# Reshaping an antibody interface against a DUF2188 protein

The target is a DUF2188 domain-containing protein from unclassified Betaproteobacteria, and the sequence may cover only one domain of it.

Target: MAGSAPLLSVAPTKDGVWQVNERGPSRMAVAYFPSKWGAMRHAVRVAKAKRRCRVAVLEDDGRVRLSRDYDNPDPSEVEIP

Starting antibody Fv: VH: QVQLVQSGAEVKKPGSSVKVSCKASGGTSRSLNISWVRQAPGQGLEWMGWIVSIGGTTNYAQKFQGRVIITADESSNTAYMELNSLKSEDTAVYYCAKYGKPGPSSSSSDDNYVTGIWGQGTMVTVSS VL: DIVLTQTPLSLPVSLGDQASISCRSSQSMVDDDGDYMLHWYLQKPGQSPKLLIYKASNRFSGVPDRFSGSGSGTDFTLKISRVEAEDLGVYFCSQDDPDDKTTFGAGTKLELK

Modelled complex:
């Protein structure tokens, strides 16, 4: 298990919107939302679709205000009776 | 200091389309984040949709889905709202409003963005 | 499908009166920080709407302190401690959902007796 889990950061911008940055192995993806609430809903939805993911909420200076880890087992790993 | 100036009044026939512009000036923002709201004569406010210009993300009210197109041109700091297949009940004043911080400085608790700055409105009359 | 019910629809006052306007939401909308996504606007005759109160109780920049918002859950109130002539117009509440879709109340007209 080399490397860290993917990170989704939820951060305000000076432009009056919120951004969700996804840091992945090869590139970043960015989405923008009018509110923190909409940005958080997007970040959580994306995090729940990954095997493991961290969602971090940032302050405007880039410091982490809070973070939550998501551990979402692959359906194939669930035992079938 | 941000100001929103909208295009002038329009008179349209049923079945046609209208495209209203909303130019932002006086700010330092690179992103144009605009909500569109209309008001029929003597009626209340009705939200139509929003755009975040970075990435081109839009969201439309269900009532207007399929008839409204909201776009933005960052190079001119102008947002547009196009409403197609006009009917007489589309006669209204159309407003743009910009999302922004509620105060001059920010912290995590002050980062709740609101539509605090509104354009002057654009009267669109659809006459049969 | 949020419905906002404002009462009264018309509120006649004399200048200097206290005024109270109610907004009841069919559904509570609370963000991840515990803030209610309920806002208040004033539209003066012939003008665009202006934001007064955001997230139930916060005055927008430049709004006089005679305006106050309160409430929780689904019941919200806007109060004006001493009505001035510049306060006359139509007051709207609004509520945002998690997709940033907005619903407006029908409005309350504050007018002179």
């Amino acid at each position: 298990m080399a490397g860290s889990a993917p990170l989704l950061s939820v951060a305000p911008t000076k432009d009056g919107v919120w951004q969700v940055n996804e840091r992945g192995p090869s590139r970043m993806a960015v989405a923008y939302f009018p509110s923190k609430w909409g940005a958080m809903r997007h970040a959580v939805r994306v995090a729940k679709a990954k095997r493991r993911c961290r969602v971090a909420v940032l302050e405007d200076d880039g410091r982490v205000r809070l973070s939550r880890d998501y551990d979402n087992p692959d359906p194939s790993e669930v035992e079938i009776p | 200091q941000v100001q929103l100036v909208q295009s002038g009044a329009e008179v349209k026939k049923p079945g046609s389309s209208v495209k209203v512009s909303c130019k932002a000036s006086g700010g330092t923002s690179r992103s144009l984040n605009i909500s569109w709201v209309r008001q029929a004569p003597g009626q209340g406010l009705e939200w139509m949709g929003w755009i975040v210009s970075i990435g081109g993300t839009t969201n439309y009210a269900q009532k207007f889905q399929g008839r409204v197109i909201i776009t933005a041109d960052e190079s001119s700091n102008t947002a547009y709202m196009e409403l197609n297949s006009l009917k007489s009940e589309d006669t209204a004043v159309y407003y743009c409003a910009k999302y922004g911080k509620p105060g001059p400085s920010s912290s995590s608790s002050d980062d709740n963005y609101v539509t605090g700055i509104w354009g002057q409105g654009t009267m669109v009359t659809v006459s049969s | 499908d949020i419905v906002l019910t404002q009462t009264p629809l018309s509120l006649p006052v004399s200048l200097g009166d206290q005024a109270s306007i109610s907004c009841r939401s069919s559904q509570s909308m609370v963000d991840d920080d515990g803030d209610y996504m309920l806002h208040w606007y004033l539209q003066k005759p012939g003008q665009s709407p202006k934001l007064l109160i955001y997230k139930a109780s916060n005055r927008f920049s430049g709004v006089p302190d005679r305006f106050s918002g309160s409430g929780s859950g689904t019941d919200f109130t806007l109060k004006i401690s001493r009505v001035e002539a510049e306060d006359l117009g139509v007051y709207f509440c609004s509520q945002d959902d998690p997709d940033d879709k907005t619903t407006f109340g029908a409005g309350t007209k504050l007018e002179l007796k």

The site spans a loop and strand at Asp15 to Trp18, a strand and loop at Ala31 to Ser35, a helix from Lys36 to Arg45, and the neighbourhood of Glu59, Arg65 and Arg68. Target residues carry no prefix, while H: and L: mark the antibody's heavy and light chains, each numbered sequentially.

All structures and binding effects here are computed, not measured. Each candidate adds two substitutions to the best design so far, called the reference, and is compared with it.

## The antibody loops around Phe33 and Trp37

The first candidate changes H:threonine 57 to arginine in CDR-H2 and L:aspartate 31 to serine in CDR-L1. The starting design has no reliable pose from which to read their contacts. The variant is predicted to bind more tightly and becomes the reference. H:Arg57 lies against Phe33, and L:Ser31 against Trp37. Arginine's flat, charged tip suits an aromatic ring, and serine removes a charge beside another, so either could be responsible.

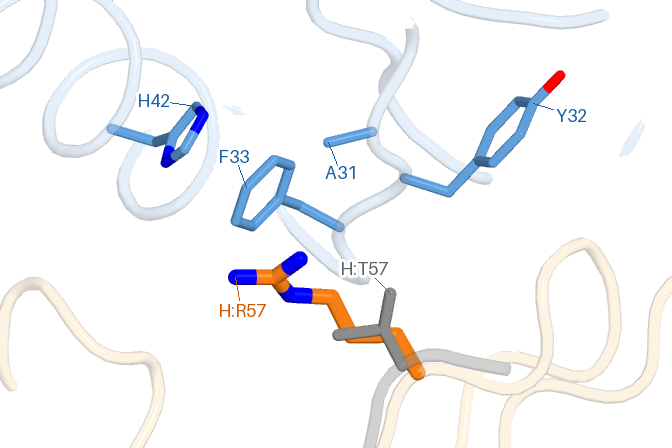
H:threonine 57 to arginine near Tyr32 and Phe33, with the old side chain gray, the new one orange and target residues blue. In every panel, a dashed line is a polar contact in that particular model; a bond that most other predictions lack is treated as absent in the text.

Next come H:tyrosine 113 to tryptophan in CDR-H3 and L:aspartate 99 to asparagine in CDR-L3. The tyrosine grazes Trp18 and Ser35, and the aspartate forms a salt bridge with Arg41. The predicted effect is neutral, so the reference stays. H:Trp113 covers Gly16, Val17 and Trp18, while L:Asn99 finds no lasting partner. Extra packing may offset the lost charge pair, or neither may matter much.

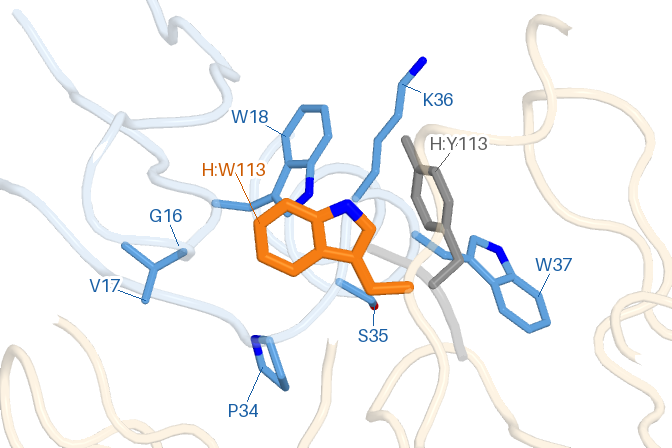
H:tyrosine 113 to tryptophan near Gly16, Val17, Trp18 and Ser35.

L:serine 31 to leucine and L:aspartate 99 to glutamate alter a contact with Trp37 and the bridge to Arg41. The pair seems to hurt modelled binding and is dropped. Leucine still touches Trp37, but glutamate loses the bridge despite keeping the charge. A salt bridge needs suitable geometry too, although leucine's bulk could equally explain the decline.

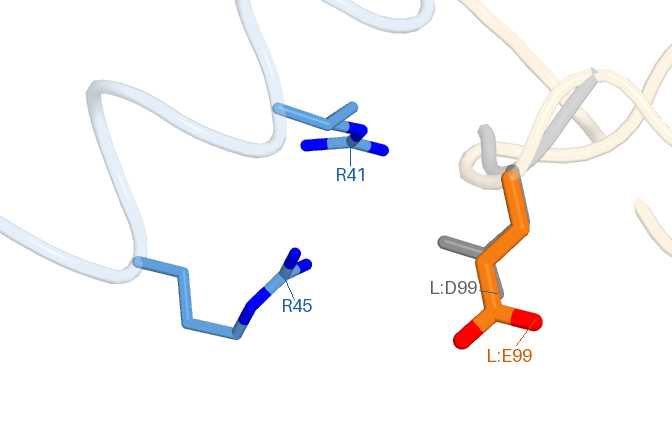
L:aspartate 99 to glutamate beside Arg41 and Arg45.

H:tyrosine 113 to lysine replaces the ring skimming Trp18 and Ser35, and L:aspartate 32 to methionine replaces a residue resting on Met40. In the model, this candidate performs on par with the reference and is not kept. Lysine only brushes Pro34, and methionine maintains the Met40 contact. H:Ser108 and H:Ser109 gain hydrogen bonds to Asp60 and Glu59, with no evident net benefit.

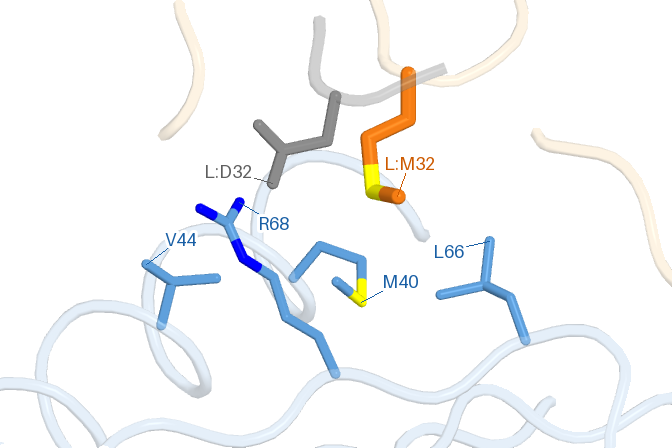
L:aspartate 32 to methionine among Met40, Val44, Leu66 and Arg68.

## The Lys36 and Trp37 end of the helix

L:aspartate 33 to glycine removes a salt bridge to Lys36, while L:aspartate 97 to phenylalanine enlarges a residue at the edge of Trp37. The variant is predicted to bind less tightly and is set aside. It yields no dependable pose. Losing an acid opposite lysine is a plausible cause, as is crowding by the new ring.

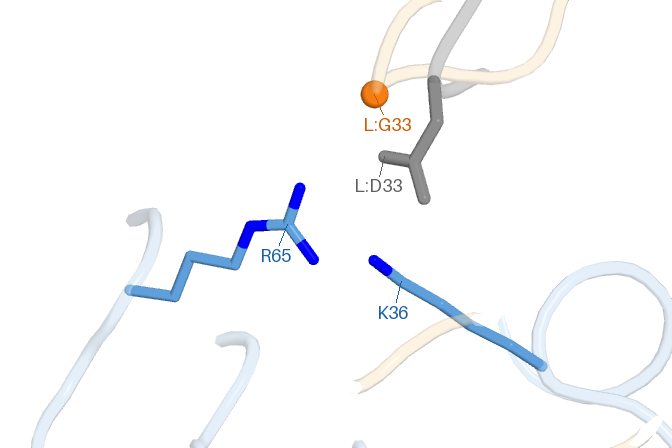
L:aspartate 33 to glycine opposite Lys36 and Arg65.

H:arginine 57 to threonine restores the original residue opposite Phe33, and L:methionine 37 to tyrosine changes a side chain lying on Trp37. The computed effect is negative, and neither is retained. The pose becomes uncertain again. Threonine may be too short to reach Phe33, and a rigid ring may fit Trp37 less readily than flexible methionine.

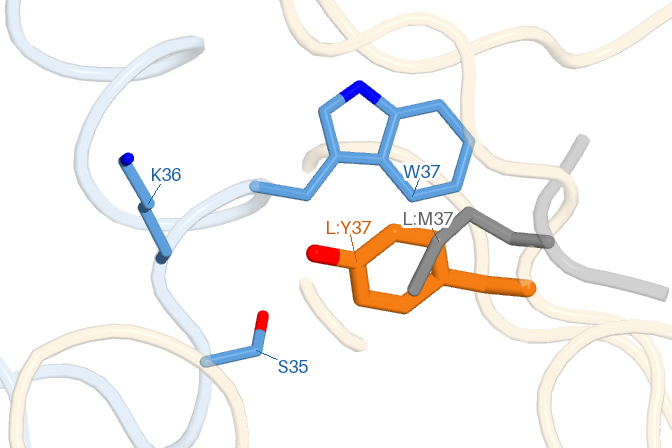
L:methionine 37 to tyrosine near Ser35, Lys36 and Trp37.

H:serine 109 to alanine and H:tyrosine 113 to histidine both fall in CDR-H3, where the serine lightly touches Lys36 and the tyrosine Trp18 and Ser35. Together they seem to help predicted binding, and this candidate becomes the reference. H:Ala109 nestles against Pro12 and Trp18, and H:His113 against Pro34 and Ser35. Both side chains are smaller, which may let the loop settle closer.

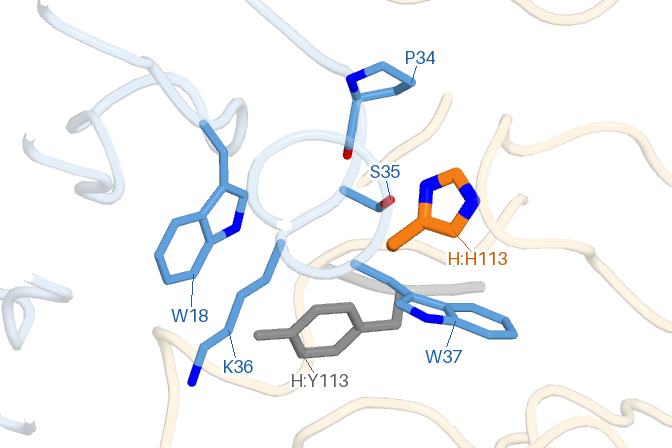
H:tyrosine 113 to histidine among Trp18, Pro34 and Ser35.

L:methionine 37 to phenylalanine and L:aspartate 97 to asparagine change one firm and one glancing contact with Trp37. The candidate performs far worse in the model and is discarded, with no credible pose. A ring at L:37 has now accompanied a decline twice, suggesting limited room, but the lost charge at L:97 may also count.

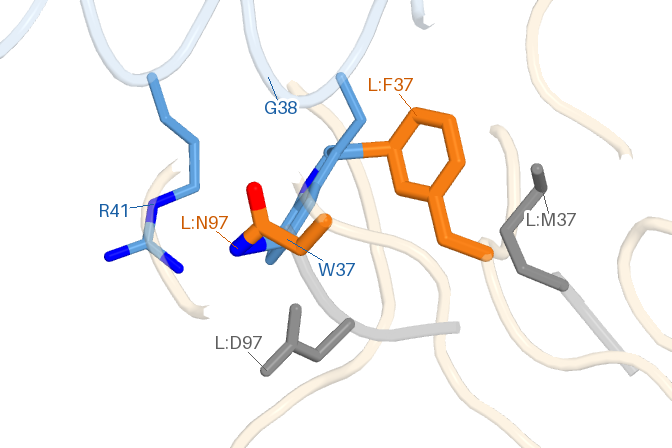
L:methionine 37 to phenylalanine and L:aspartate 97 to asparagine near Trp37, Gly38 and Arg41.

## The Asp15 loop, the Phe33 strand and the basic patch

H:serine 29 to threonine alters a CDR-H1 residue hydrogen-bonded to Asp15. H:valine 52 to phenylalanine enlarges a CDR-H2 residue seated among Val17, Phe33 and Pro34. The variant is predicted to bind far less tightly and is dropped. No pose can be trusted, but phenylalanine could well overfill a space that valine already occupies.

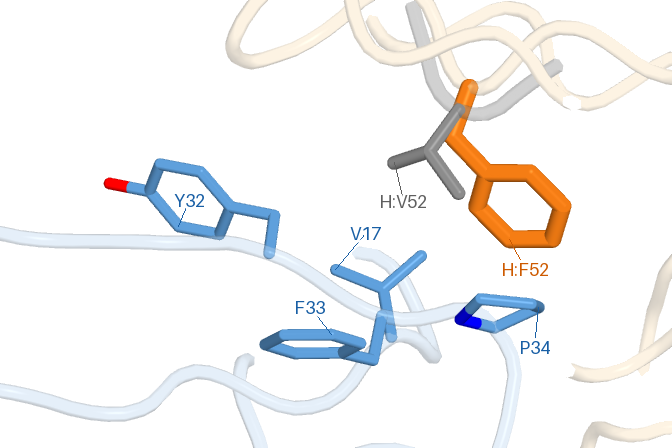
H:valine 52 to phenylalanine among Val17, Tyr32, Phe33 and Pro34.

The next candidate takes H:arginine 57 to leucine and L:aspartate 33 to threonine. The arginine rests on Phe33 and hydrogen-bonds to the Tyr32 backbone, while the aspartate lies along Lys36 and bridges to both it and Arg65. The predicted effect is strongly negative, and the reference stands. The placement is unresolved, but leucine's side chain cannot donate that hydrogen bond and threonine cannot form those bridges.

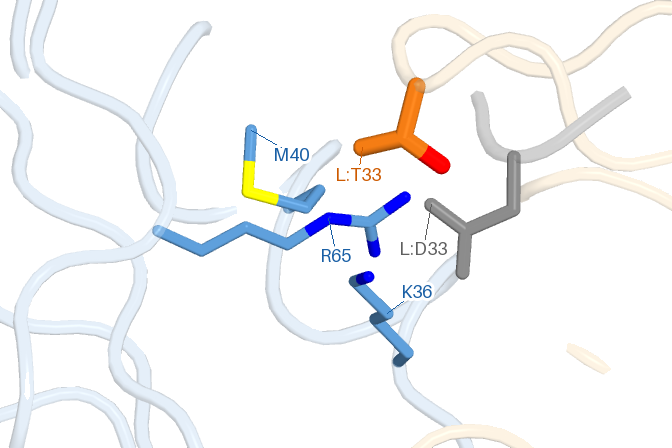
L:aspartate 33 to threonine near Lys36, Met40 and Arg65.

L:aspartate 33 to phenylalanine again changes the partner of Lys36 and Arg65, and L:proline 98 to aspartate replaces a residue touching Trp37 and Arg41. The pair seems to hurt modelled binding badly and is rejected. There is no reliable pose to inspect. The basic patch presumably misses its acid, and CDR-L3 may miss proline's stiffness.

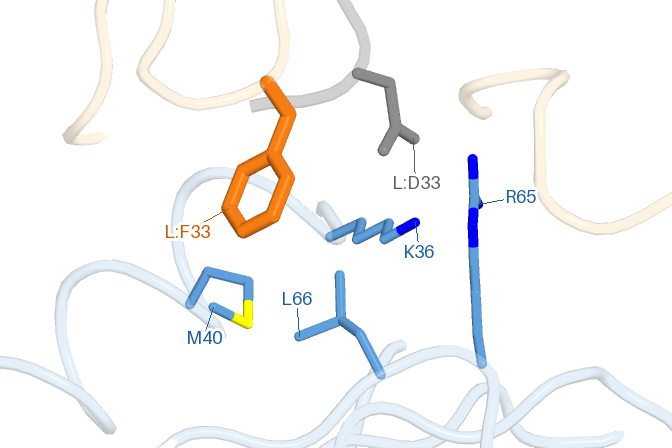
L:aspartate 33 to phenylalanine near Lys36 and Arg65, with the variant overlaid on the reference pose.

H:arginine 30 to lysine changes a residue whose backbone bonds to Asp15, and H:aspartate 110 to glycine removes another acid bridging Lys36 and Arg65. This candidate performs worse in prediction and is not kept. Lysine only skims Asp15, glycine makes faint contact with Trp18 and Lys36, and H:His113 slips off Ser35. Lost charge pairing and a floppier CDR-H3 may both contribute.

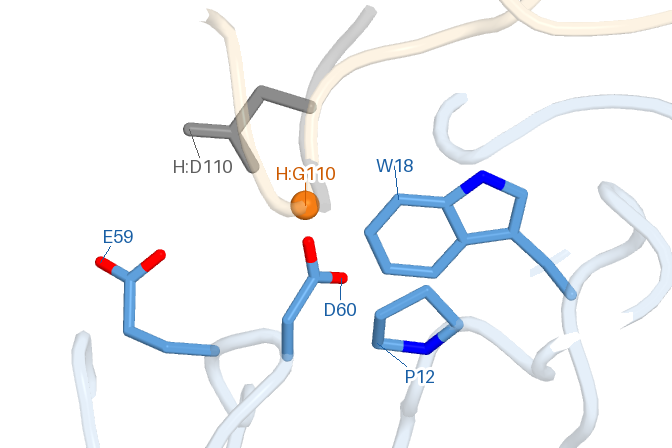
H:aspartate 110 to glycine near Pro12, Trp18, Glu59 and Asp60, with the reference overlaid on the candidate's pose.

H:histidine 113 to phenylalanine alters the contact with Pro34 and Ser35, and L:aspartate 33 to isoleucine alters the bridges to Lys36 and Arg65. The variant is expected to bind less tightly and is dropped. Phenylalanine shifts to Gly16 and Trp18, and H:Asn112 loses its packing on Gly16. Isoleucine still touches Lys36, but nonpolar contact probably cannot replace charge pairing here.

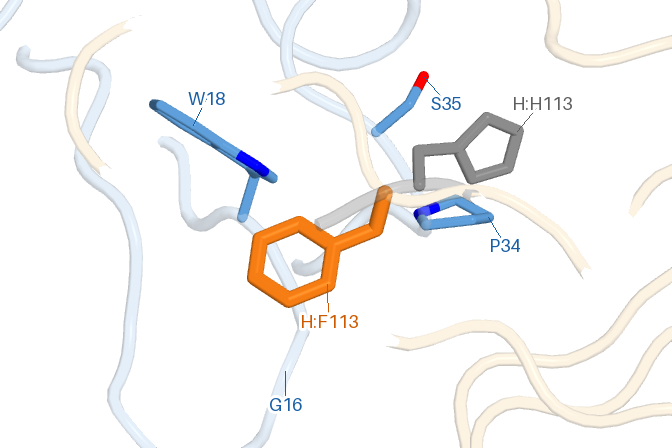
H:histidine 113 to phenylalanine among Gly16, Trp18, Pro34 and Ser35.

## The helix face and its neighbouring loops

L:serine 31 to threonine adds a methyl group beside Trp37, and L:aspartate 99 to glutamate lengthens the partner of Arg41. The computed effect is neutral, leaving the reference unchanged. Threonine stays on Trp37, and glutamate again loses the bridge. That bridge therefore looks dispensable, which casts suspicion on leucine in the earlier pairing with glutamate, though the reference has changed since then.

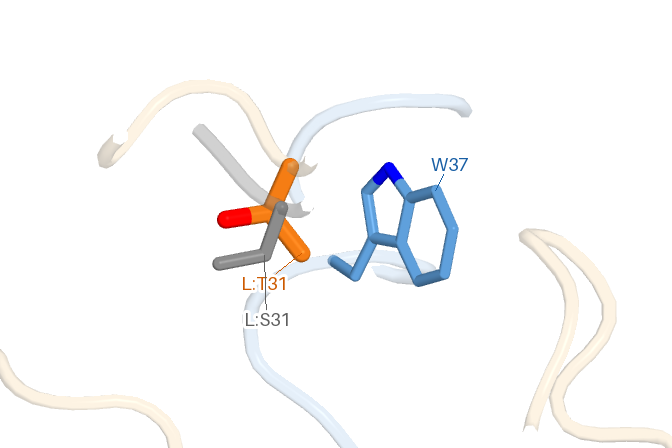
L:serine 31 to threonine beside Trp37.

L:aspartate 32 to isoleucine and L:aspartate 97 to asparagine change residues that only graze Trp37 and, for L:Asp32, Met40. The pair seems to hurt predicted binding severely and is discarded, with no settled pose. Such light contacts do not explain the loss. Methionine was tolerated at L:32, so isoleucine's branching, or a role for L:Asp97 in charge or loop shape, may be involved.

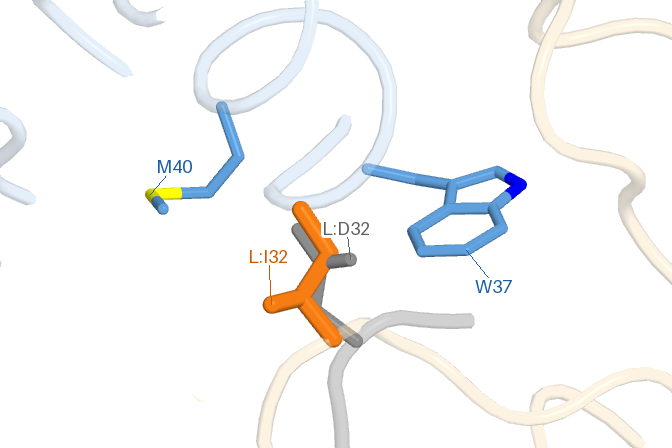
L:aspartate 32 to isoleucine near Trp37 and Met40.

H:asparagine 112 to aspartate changes a residue that touches Gly16 and bonds to its backbone, while H:histidine 113 to asparagine changes the one on Pro34 and Ser35. The candidate performs far better in the model and becomes the reference. H:Asp112 moves against Ser35 and Lys36, hydrogen-bonding to the backbone of Lys36 and Trp37. It probably caps the start of the helix, where exposed amide groups favor a negative charge. H:Asn113 bonds to the backbone of Gly16 and Pro34, and H:Arg30 gains a salt bridge to Asp15. The two substitutions may cooperate, but neither is tested alone.

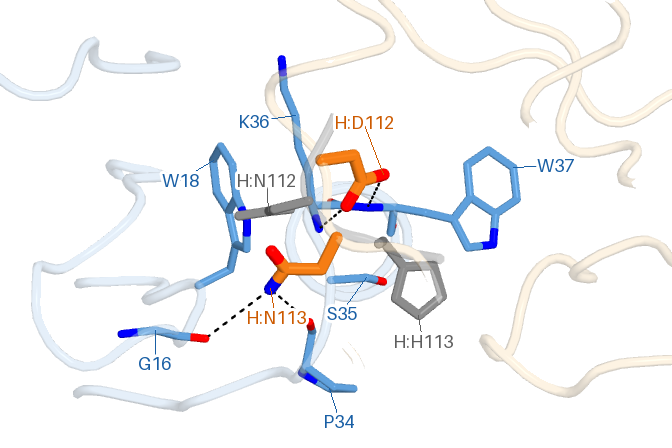
H:asparagine 112 to aspartate and H:histidine 113 to asparagine near Gly16, Pro34, Lys36 and Trp37, with the reference overlaid on the candidate's pose.

H:arginine 30 to lysine now changes a salt bridge to Asp15, and L:proline 98 to aspartate changes a residue whose backbone bonds to Arg41 and Arg45. The variant is predicted to bind far less tightly and is rejected. L:Asp98 touches Trp37 and bridges to Arg41, but the proline's backbone bonds are gone. Lysine hardly reaches Asp15, and CDR-H1 loses backbone bonds to Asp15 and Gly16. One new charge pair apparently cannot repay these losses.

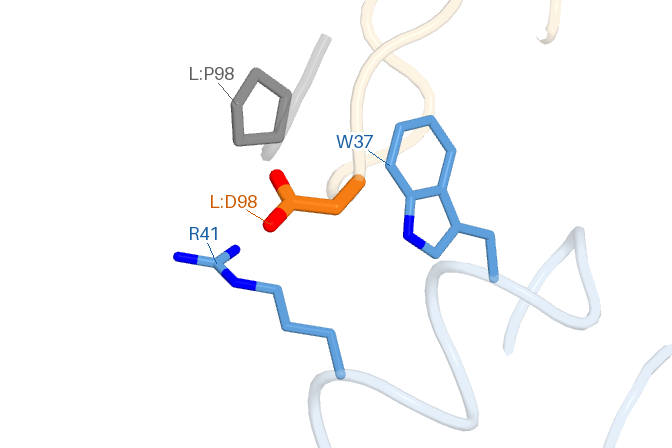
L:proline 98 to aspartate near Trp37 and Arg41, with the reference overlaid on the candidate's pose.

H:arginine 30 to serine and H:arginine 57 to asparagine shorten the side chains meeting Asp15 and the Tyr32–Phe33 strand. The predicted effect is strongly negative, so the reference stays. Serine hydrogen-bonds to Asp15 and asparagine to the Tyr32 backbone, yet the salt bridge and Phe33 packing vanish, and CDR-H1 loses the same backbone bonds. Arginine's reach and charge probably provide more than a hydrogen bond alone.

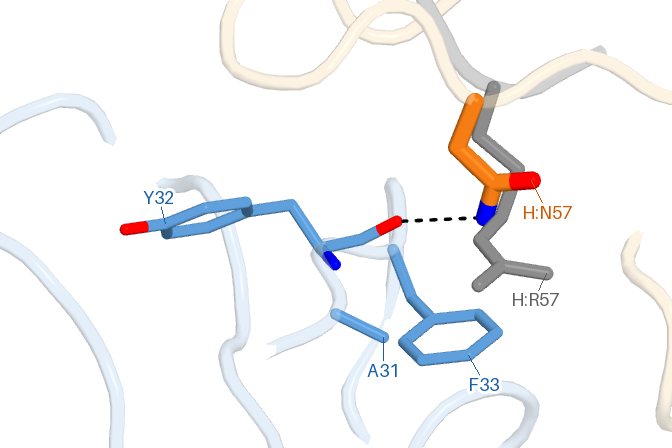
H:arginine 57 to asparagine near Ala31, Tyr32 and Phe33.

## What the target asks of a binder

The best design carries H:threonine 57 to arginine, H:serine 109 to alanine, H:asparagine 112 to aspartate, H:tyrosine 113 to asparagine and L:aspartate 31 to serine. It has a confident pose and is predicted to bind far better than the start.

Best design: VH: QVQLVQSGAEVKKPGSSVKVSCKASGGTSRSLNISWVRQAPGQGLEWMGWIVSIGGRTNYAQKFQGRVIITADESSNTAYMELNSLKSEDTAVYYCAKYGKPGPSSSSADDDNVTGIWGQGTMVTVSS VL: DIVLTQTPLSLPVSLGDQASISCRSSQSMVSDDGDYMLHWYLQKPGQSPKLLIYKASNRFSGVPDRFSGSGSGTDFTLKISRVEAEDLGVYFCSQDDPDDKTTFGAGTKLELK

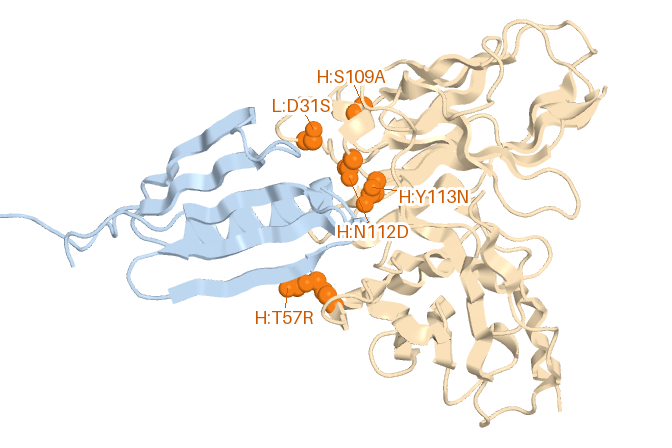
The whole complex, with the target pale blue, the antibody pale orange and side chains that differ from the start as orange spheres.

Because substitutions came in pairs, the case for any single residue is an inference. In CDR-H3, the predictions favor short polar side chains that meet the target's backbone: aspartate at H:112 for the start of the helix, and asparagine at H:113 for Gly16 and Pro34. They favor arginine at H:30 for Asp15 and at H:57 for Tyr32 and Phe33, with a compact hydrophobic residue at H:52.

On the light chain, they favor aspartate at L:33 facing Lys36 and Arg65, since every candidate replacing it fares worse in the model. Around Trp37, they favor serine or threonine at L:31, flexible methionine at L:37, and aspartate followed by proline at L:97 and L:98. L:99 appears more forgiving.

The predictions argue against aromatic rings at H:52 and L:37, against shortening either arginine, and against removing the acids that face the basic patch. They also discourage trading backbone hydrogen bonds for a new salt bridge.